Researcher: The target is an N-acetyltransferase domain-containing protein.

Target sequence: MSMMSIRAATPRDREAIRLVEEHAFGQQAEAGLVDALVTGGDAVVELVADEDGQVVGHILFSRLFVQNGGKSFPAVALAPLAVEPSFHGTGIGGALIREAHIRLKDAGETLAMVLGDPAYYGRFGYNHTRAENFESEYQGEALQALAWGEAPEAGKLVYASAFTALAA

Starting minibinder: MEKLKGVPELHLDEKGRFQIKYSGMSEKNNKELVDLLNKHTKDKPPVKGIMEVYREKLKDKEYYAIVVRIEYADGSIEVLYIRMKID

Backbone model:
Amino acid sequence: MSMMSIRAATPRDREAIRLVEEHAFGQQAEAGLVDALVTGGDAVVELVADEDGQVVGHILFSRLFVQNGGKSFPAVALAPLAVEPSFHGTGIGGALIREAHIRLKDAGETLAMVLGDPAYYGRFGYNHTRAENFESEYQGEALQALAWGEAPEAGKLVYASAFTALAA
Amino acid sequence: MEKLKGVPELHLDEKGRFQIKYSGMSEKNNKELVDLLNKHTKDKPPVKGIMEVYREKLKDKEYYAIVVRIEYADGSIEVLYIRMKID
């Protein structure tokens, strides 16, 4: 029998979050993105999975805007999702996504974007067809959207500035 | 993951301890879950709990995957993700 707690990230978690991101991706770019998003005030929902005081998973949704005809519609971007490699296949990533979606819906969010594997994120309702008419430098089959209410189907995606360094 | 039939019912008794009215699991699994939950919340009494129970198949073995959403008096929310062997 195993138990894990999913909860909001706290300032005490910053170092542990960096480690789980680096372990999951094998590089420092994603941890750097998280730090920049949080420091820039762009985090909308940030959760950790905690097992016996150890952070073993992390998810961040950040502020994104859809710009269309001089109007700006608030949305969120899922990036990144990290699970300690030794905890892969245990359902932690899905648990993080599902809880984050509940908190986002409760906060009034209606549109989320992800850039990732369609076979994986499709399980949670993301799909490319919903995203295909957005203008983005990240456009392609891996760009996916999920809507929980009325939200634009087209327009320019404006990600938080921290993503500029990731694209380089 | 396959959600079990019925709606699981997790309740707090007069002492603020979790009790399971219905889960779709065995009595042994229910006791193990209740003991775990009450140990976990010993020092921070919950005001509400909601649970969902799923069957999950990993490498030809089946497990219960249990999600418990706990609300506390200070407005904080904690979600427990629990994996248990099917008894």

Modeller: All structures and binding outcomes here are computed predictions, not laboratory measurements.

Researcher: Assume Glu78Ser is introduced into the binder. Is binding predicted to drop?

Modeller: No, it's predicted to stay level. Glu78, on the binder's fifth strand, hydrogen-bonds to and rests against target Ser5. The shorter serine makes no lasting contact, so that interaction appears dispensable. The starting design remains the incumbent.

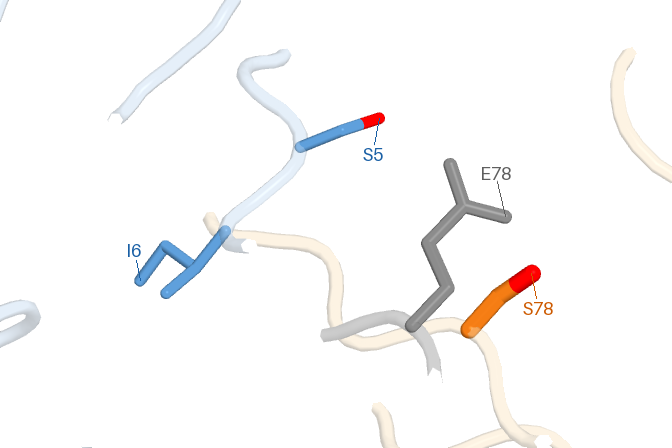
Glu78Ser near target Ser5 and Ile6, with the old side chain gray, the new one orange and target residues blue. In every panel, a dashed line is a polar contact in that particular model; the text goes by what most predictions agree on, which may be fewer bonds.

Researcher: Does the Ser76Glu candidate hold onto the target as well as before?

Modeller: Yes, and it's predicted to hold even better. Neither serine nor glutamate at this fifth-strand position touches the target consistently, so the contacts don't explain the gain. This candidate becomes the incumbent.

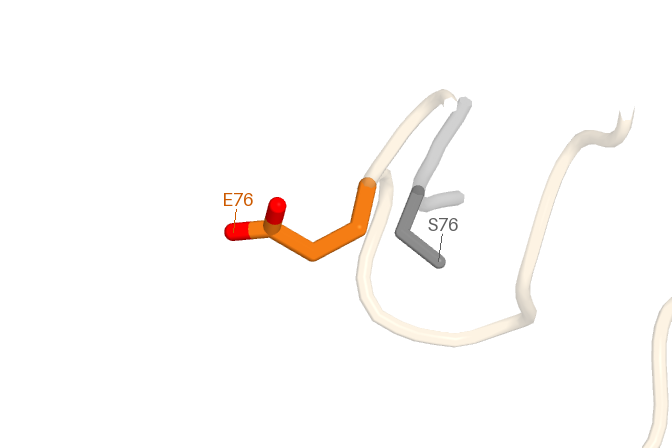
Ser76Glu, with no target residue close enough to draw.

Researcher: Is Arg83Ile an improvement or a regression?

Modeller: Neither; predicted binding is on par. Both residues form a backbone hydrogen bond with target Ser2, which needs no particular side chain. Isoleucine adds packing against target Met4 and Thr90, but binder Ile77 loses its hold on target Arg103, perhaps offsetting that. Arg83 stays.

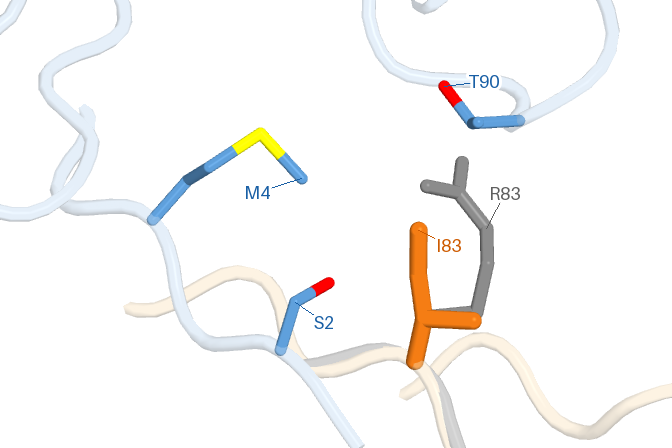
Arg83Ile near target Ser2, Met4 and Thr90, with the old binder laid onto the new pose.

Researcher: Does Ile82Gly strengthen binding?

Modeller: No, predicted binding gets far weaker. Ile82 nestles against target Met1 and Met3, whereas glycine only grazes Ser2 and Met3. The neighboring backbone bond from binder Arg83 to target Ser2 also disappears. Glycine probably both empties a hydrophobic patch and loosens the strand, so Ile82 is kept.

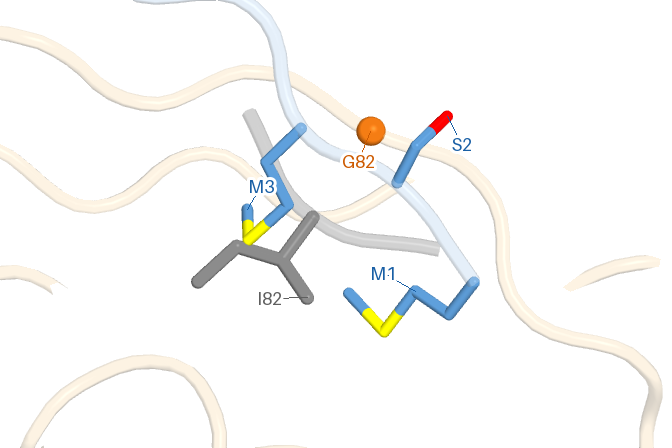
Ile82Gly near target Met1, Ser2 and Met3.

Researcher: How would you rate Val79Ile?

Modeller: Most likely neutral for predicted binding. Like valine, isoleucine pairs its backbone with target Ile6 and leans on Glu99 in a target helix. Both are beta-branched and suit a strand, and the extra carbon seems to add little. The incumbent stands.

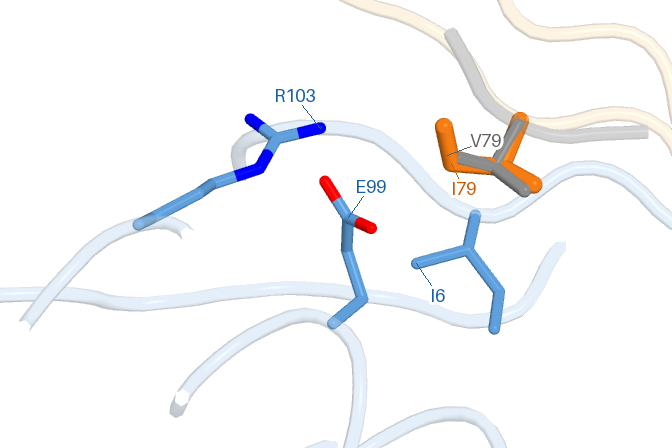
Val79Ile near target Ile6, Glu99 and Arg103.

Researcher: Suppose Arg69Leu goes in. Is binding predicted to drop?

Modeller: Yes, it's predicted to drop. From the binder's fourth strand, Arg69 forms a salt bridge with target Glu99, though it also lies near the like-charged Arg103. Leucine makes no stable contact. Losing the attraction apparently outweighs any relief from repulsion, and arginine stays.

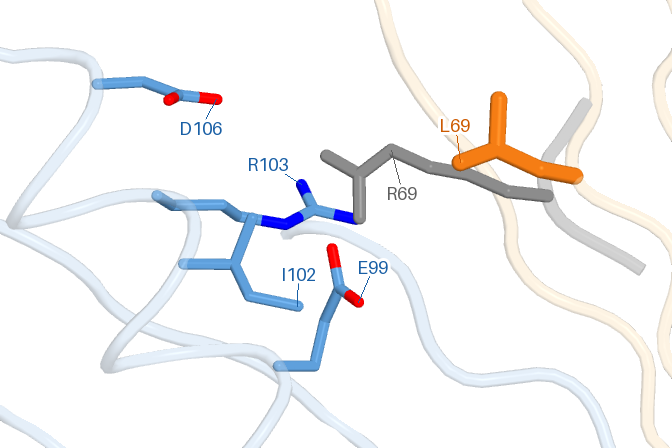
Arg69Leu near target Glu99, Ile102, Arg103 and Asp106.

Researcher: Does the His40Pro candidate keep its grip as well as the incumbent?

Modeller: No, it's predicted to hold less well. His40, in the binder's first helix, lies against target Met3, and proline gives up that contact. Lacking a backbone amide hydrogen, it may also disturb the helix. The swap is dropped.

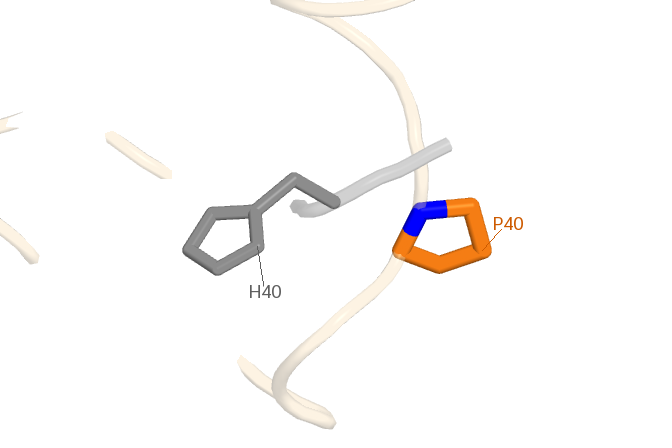
His40Pro, with the old binder laid onto the new pose and no target residue close enough to draw.

Researcher: For binding, is Arg69Lys a step forward or back?

Modeller: Neither; it's predicted to perform on par. Lysine loses the salt bridge to target Glu99 and merely brushes Ile102. Since leucine fares worse, I infer that positive charge here matters more than that exact bridge. Arg69 remains.

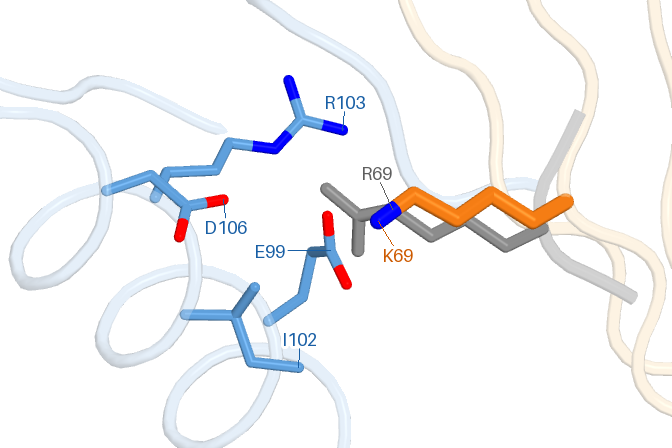
Arg69Lys near target Glu99, Ile102, Arg103 and Asp106.

Researcher: Does Val79His make binding stronger?

Modeller: No, it's predicted to become much weaker. Histidine retains the backbone bond to target Ile6 and the packing against Glu99, and even adds a hydrogen bond to Glu99. However, binder Arg69 loses its salt bridge to that glutamate. Lys69 manages without the bridge, so that is unlikely to be the whole cause. A polar ring may fit poorly where valine and isoleucine both work. Val79 is retained.

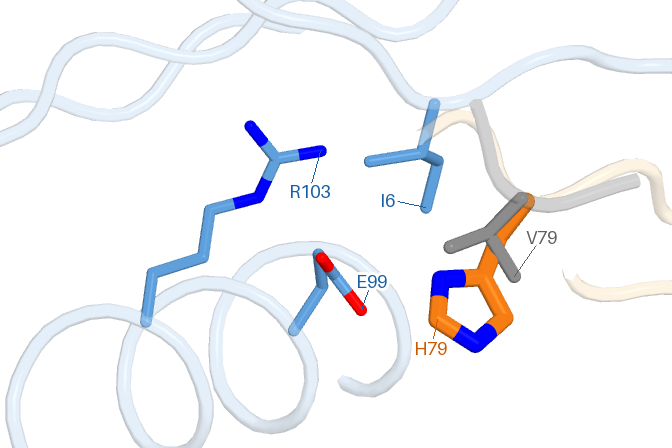
Val79His near target Ile6, Glu99 and Arg103.

Researcher: What's your rating of His40Thr?

Modeller: Most likely harmful to predicted binding. Threonine scarcely reaches target Met3, where histidine packs. New contacts appear elsewhere, but binder Ile77 parts from target Arg103, and binder Glu78 loses its hydrogen bond to target Ser5. Taken with proline, this suggests the position prefers a longer side chain more comfortable in a helix. His40 stays.

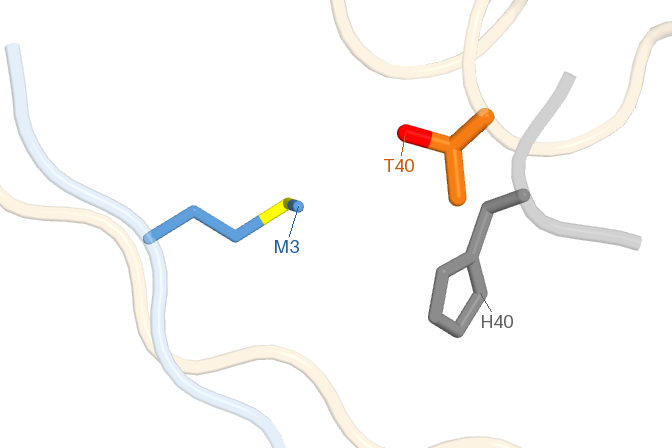
His40Thr near target Met3.

Researcher: Assume Leu36Phe is introduced. Is binding expected to fall?

Modeller: Yes, it's predicted to fall. In the first helix, both leucine and phenylalanine pack against target Met1 and Met3. With the ring present, though, binder His40 loses Met3 and binder Ile77 loses target Arg103, despite gains elsewhere. The extra bulk may crowd this patch, so the incumbent keeps leucine.

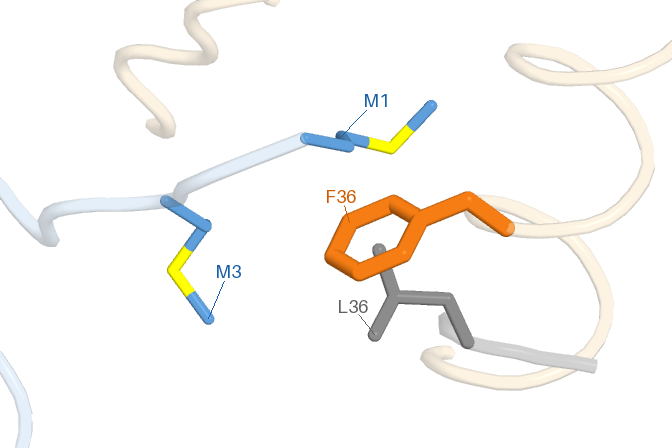
Leu36Phe near target Met1 and Met3.

Researcher: Does the Leu80Tyr candidate hold on as well as before?

Modeller: No, its predicted hold is far poorer. Tyrosine touches target Met3 and Ser5, as leucine does, but the binder shifts on the target. Some contacts form, while the hydrogen bonds from binder Ile77 to target Arg103 and binder Glu78 to target Ser5 break. Tyrosine is probably too large for this spot on the pairing strand. Leu80 remains.

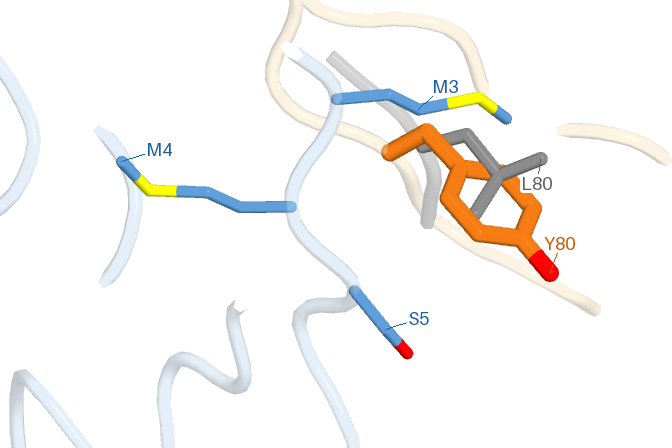
Leu80Tyr near target Met3, Met4 and Ser5.

Researcher: Is Tyr81His an improvement or a regression over the incumbent?

Modeller: A predicted improvement. Histidine keeps tyrosine's backbone bond to target Met4 and its packing against Met4 and Ile6, but no longer touches Ala95. The smaller ring might sit more easily between the target's strand and helix, although no new contact accounts for the gain. This is the new incumbent, carrying Ser76Glu/Tyr81His.

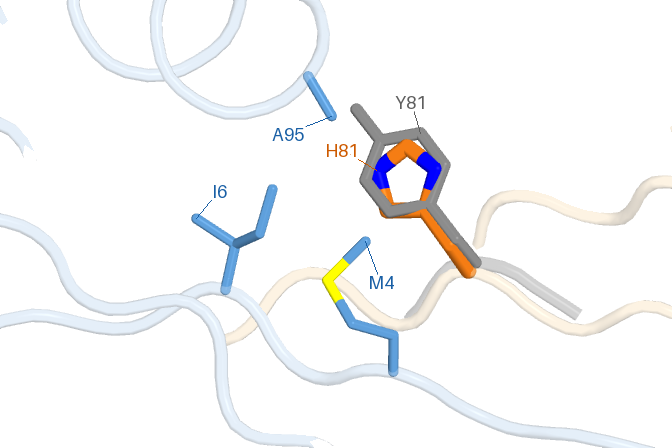
Tyr81His near target Met4, Ile6 and Ala95.

Researcher: Does Glu32Asp strengthen binding?

Modeller: No, predicted binding stays about the same. In the incumbent, Glu32 on the first helix only skims target Met1, as does the shorter aspartate. The charge is unchanged and there is little contact to lose. Glu32 stays.

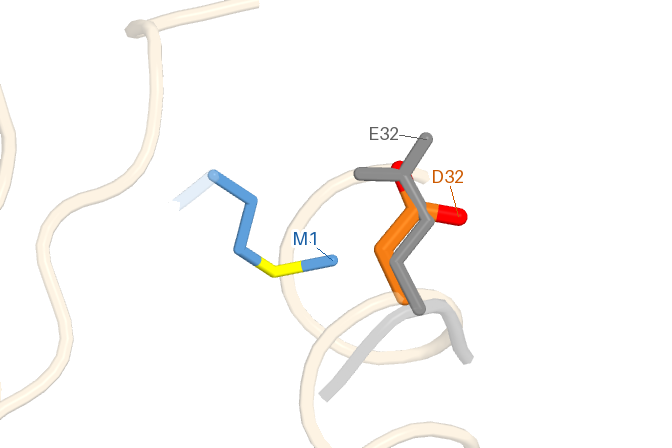
Glu32Asp near target Met1.

Researcher: How do you rate Glu32His?

Modeller: Most likely neutral for predicted binding. Histidine turns a glancing touch on target Met1 into real packing, with no evident benefit. This position seems peripheral, and the incumbent is unchanged.

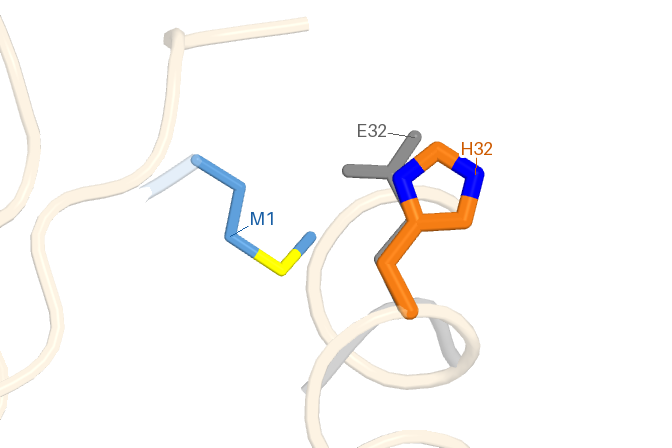
Glu32His near target Met1.

Researcher: Which design is best overall?

Modeller: The one with Ser76Glu/Tyr81His. It is predicted to bind far better than the starting design, and its interface is modelled with confidence.

Final sequence: MEKLKGVPELHLDEKGRFQIKYSGMSEKNNKELVDLLNKHTKDKPPVKGIMEVYREKLKDKEYYAIVVRIEYADGEIEVLHIRMKID

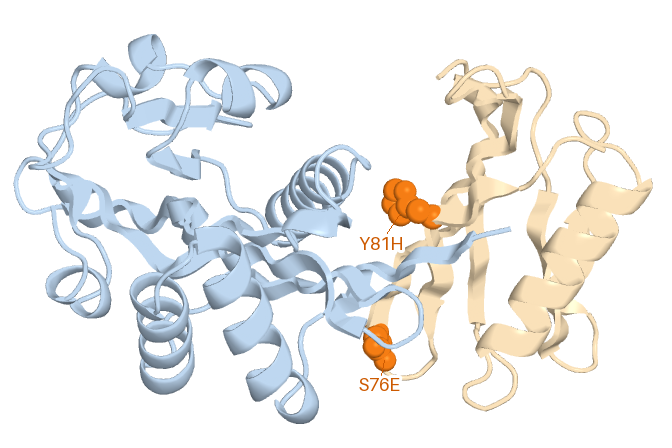
The final complex, with the target pale blue, the binder pale orange and the side chains that differ from the start as orange spheres.

Researcher: What does this target want from a binder?

Modeller: The predictions favor a strand paired with the target's N-terminal strand, through backbone bonds from binder positions 79, 81 and 83 to target Ile6, Met4 and Ser2. Around target Met3, they favor medium-sized hydrophobic side chains, namely binder Leu36, Leu80 and Ile82, with His40 alongside. Facing target Glu99, binder position 79 suits valine or isoleucine, and 69 suits a positive charge.

Histidine is preferred to tyrosine at binder position 81, and glutamate to serine at 76, though the contacts leave both preferences unexplained. Positions 32, 78 and 83 tolerate the swaps tried. The predictions argue against aromatic bulk at 36 or 80, glycine at 82, histidine at 79, leucine at 69, and proline or threonine at 40.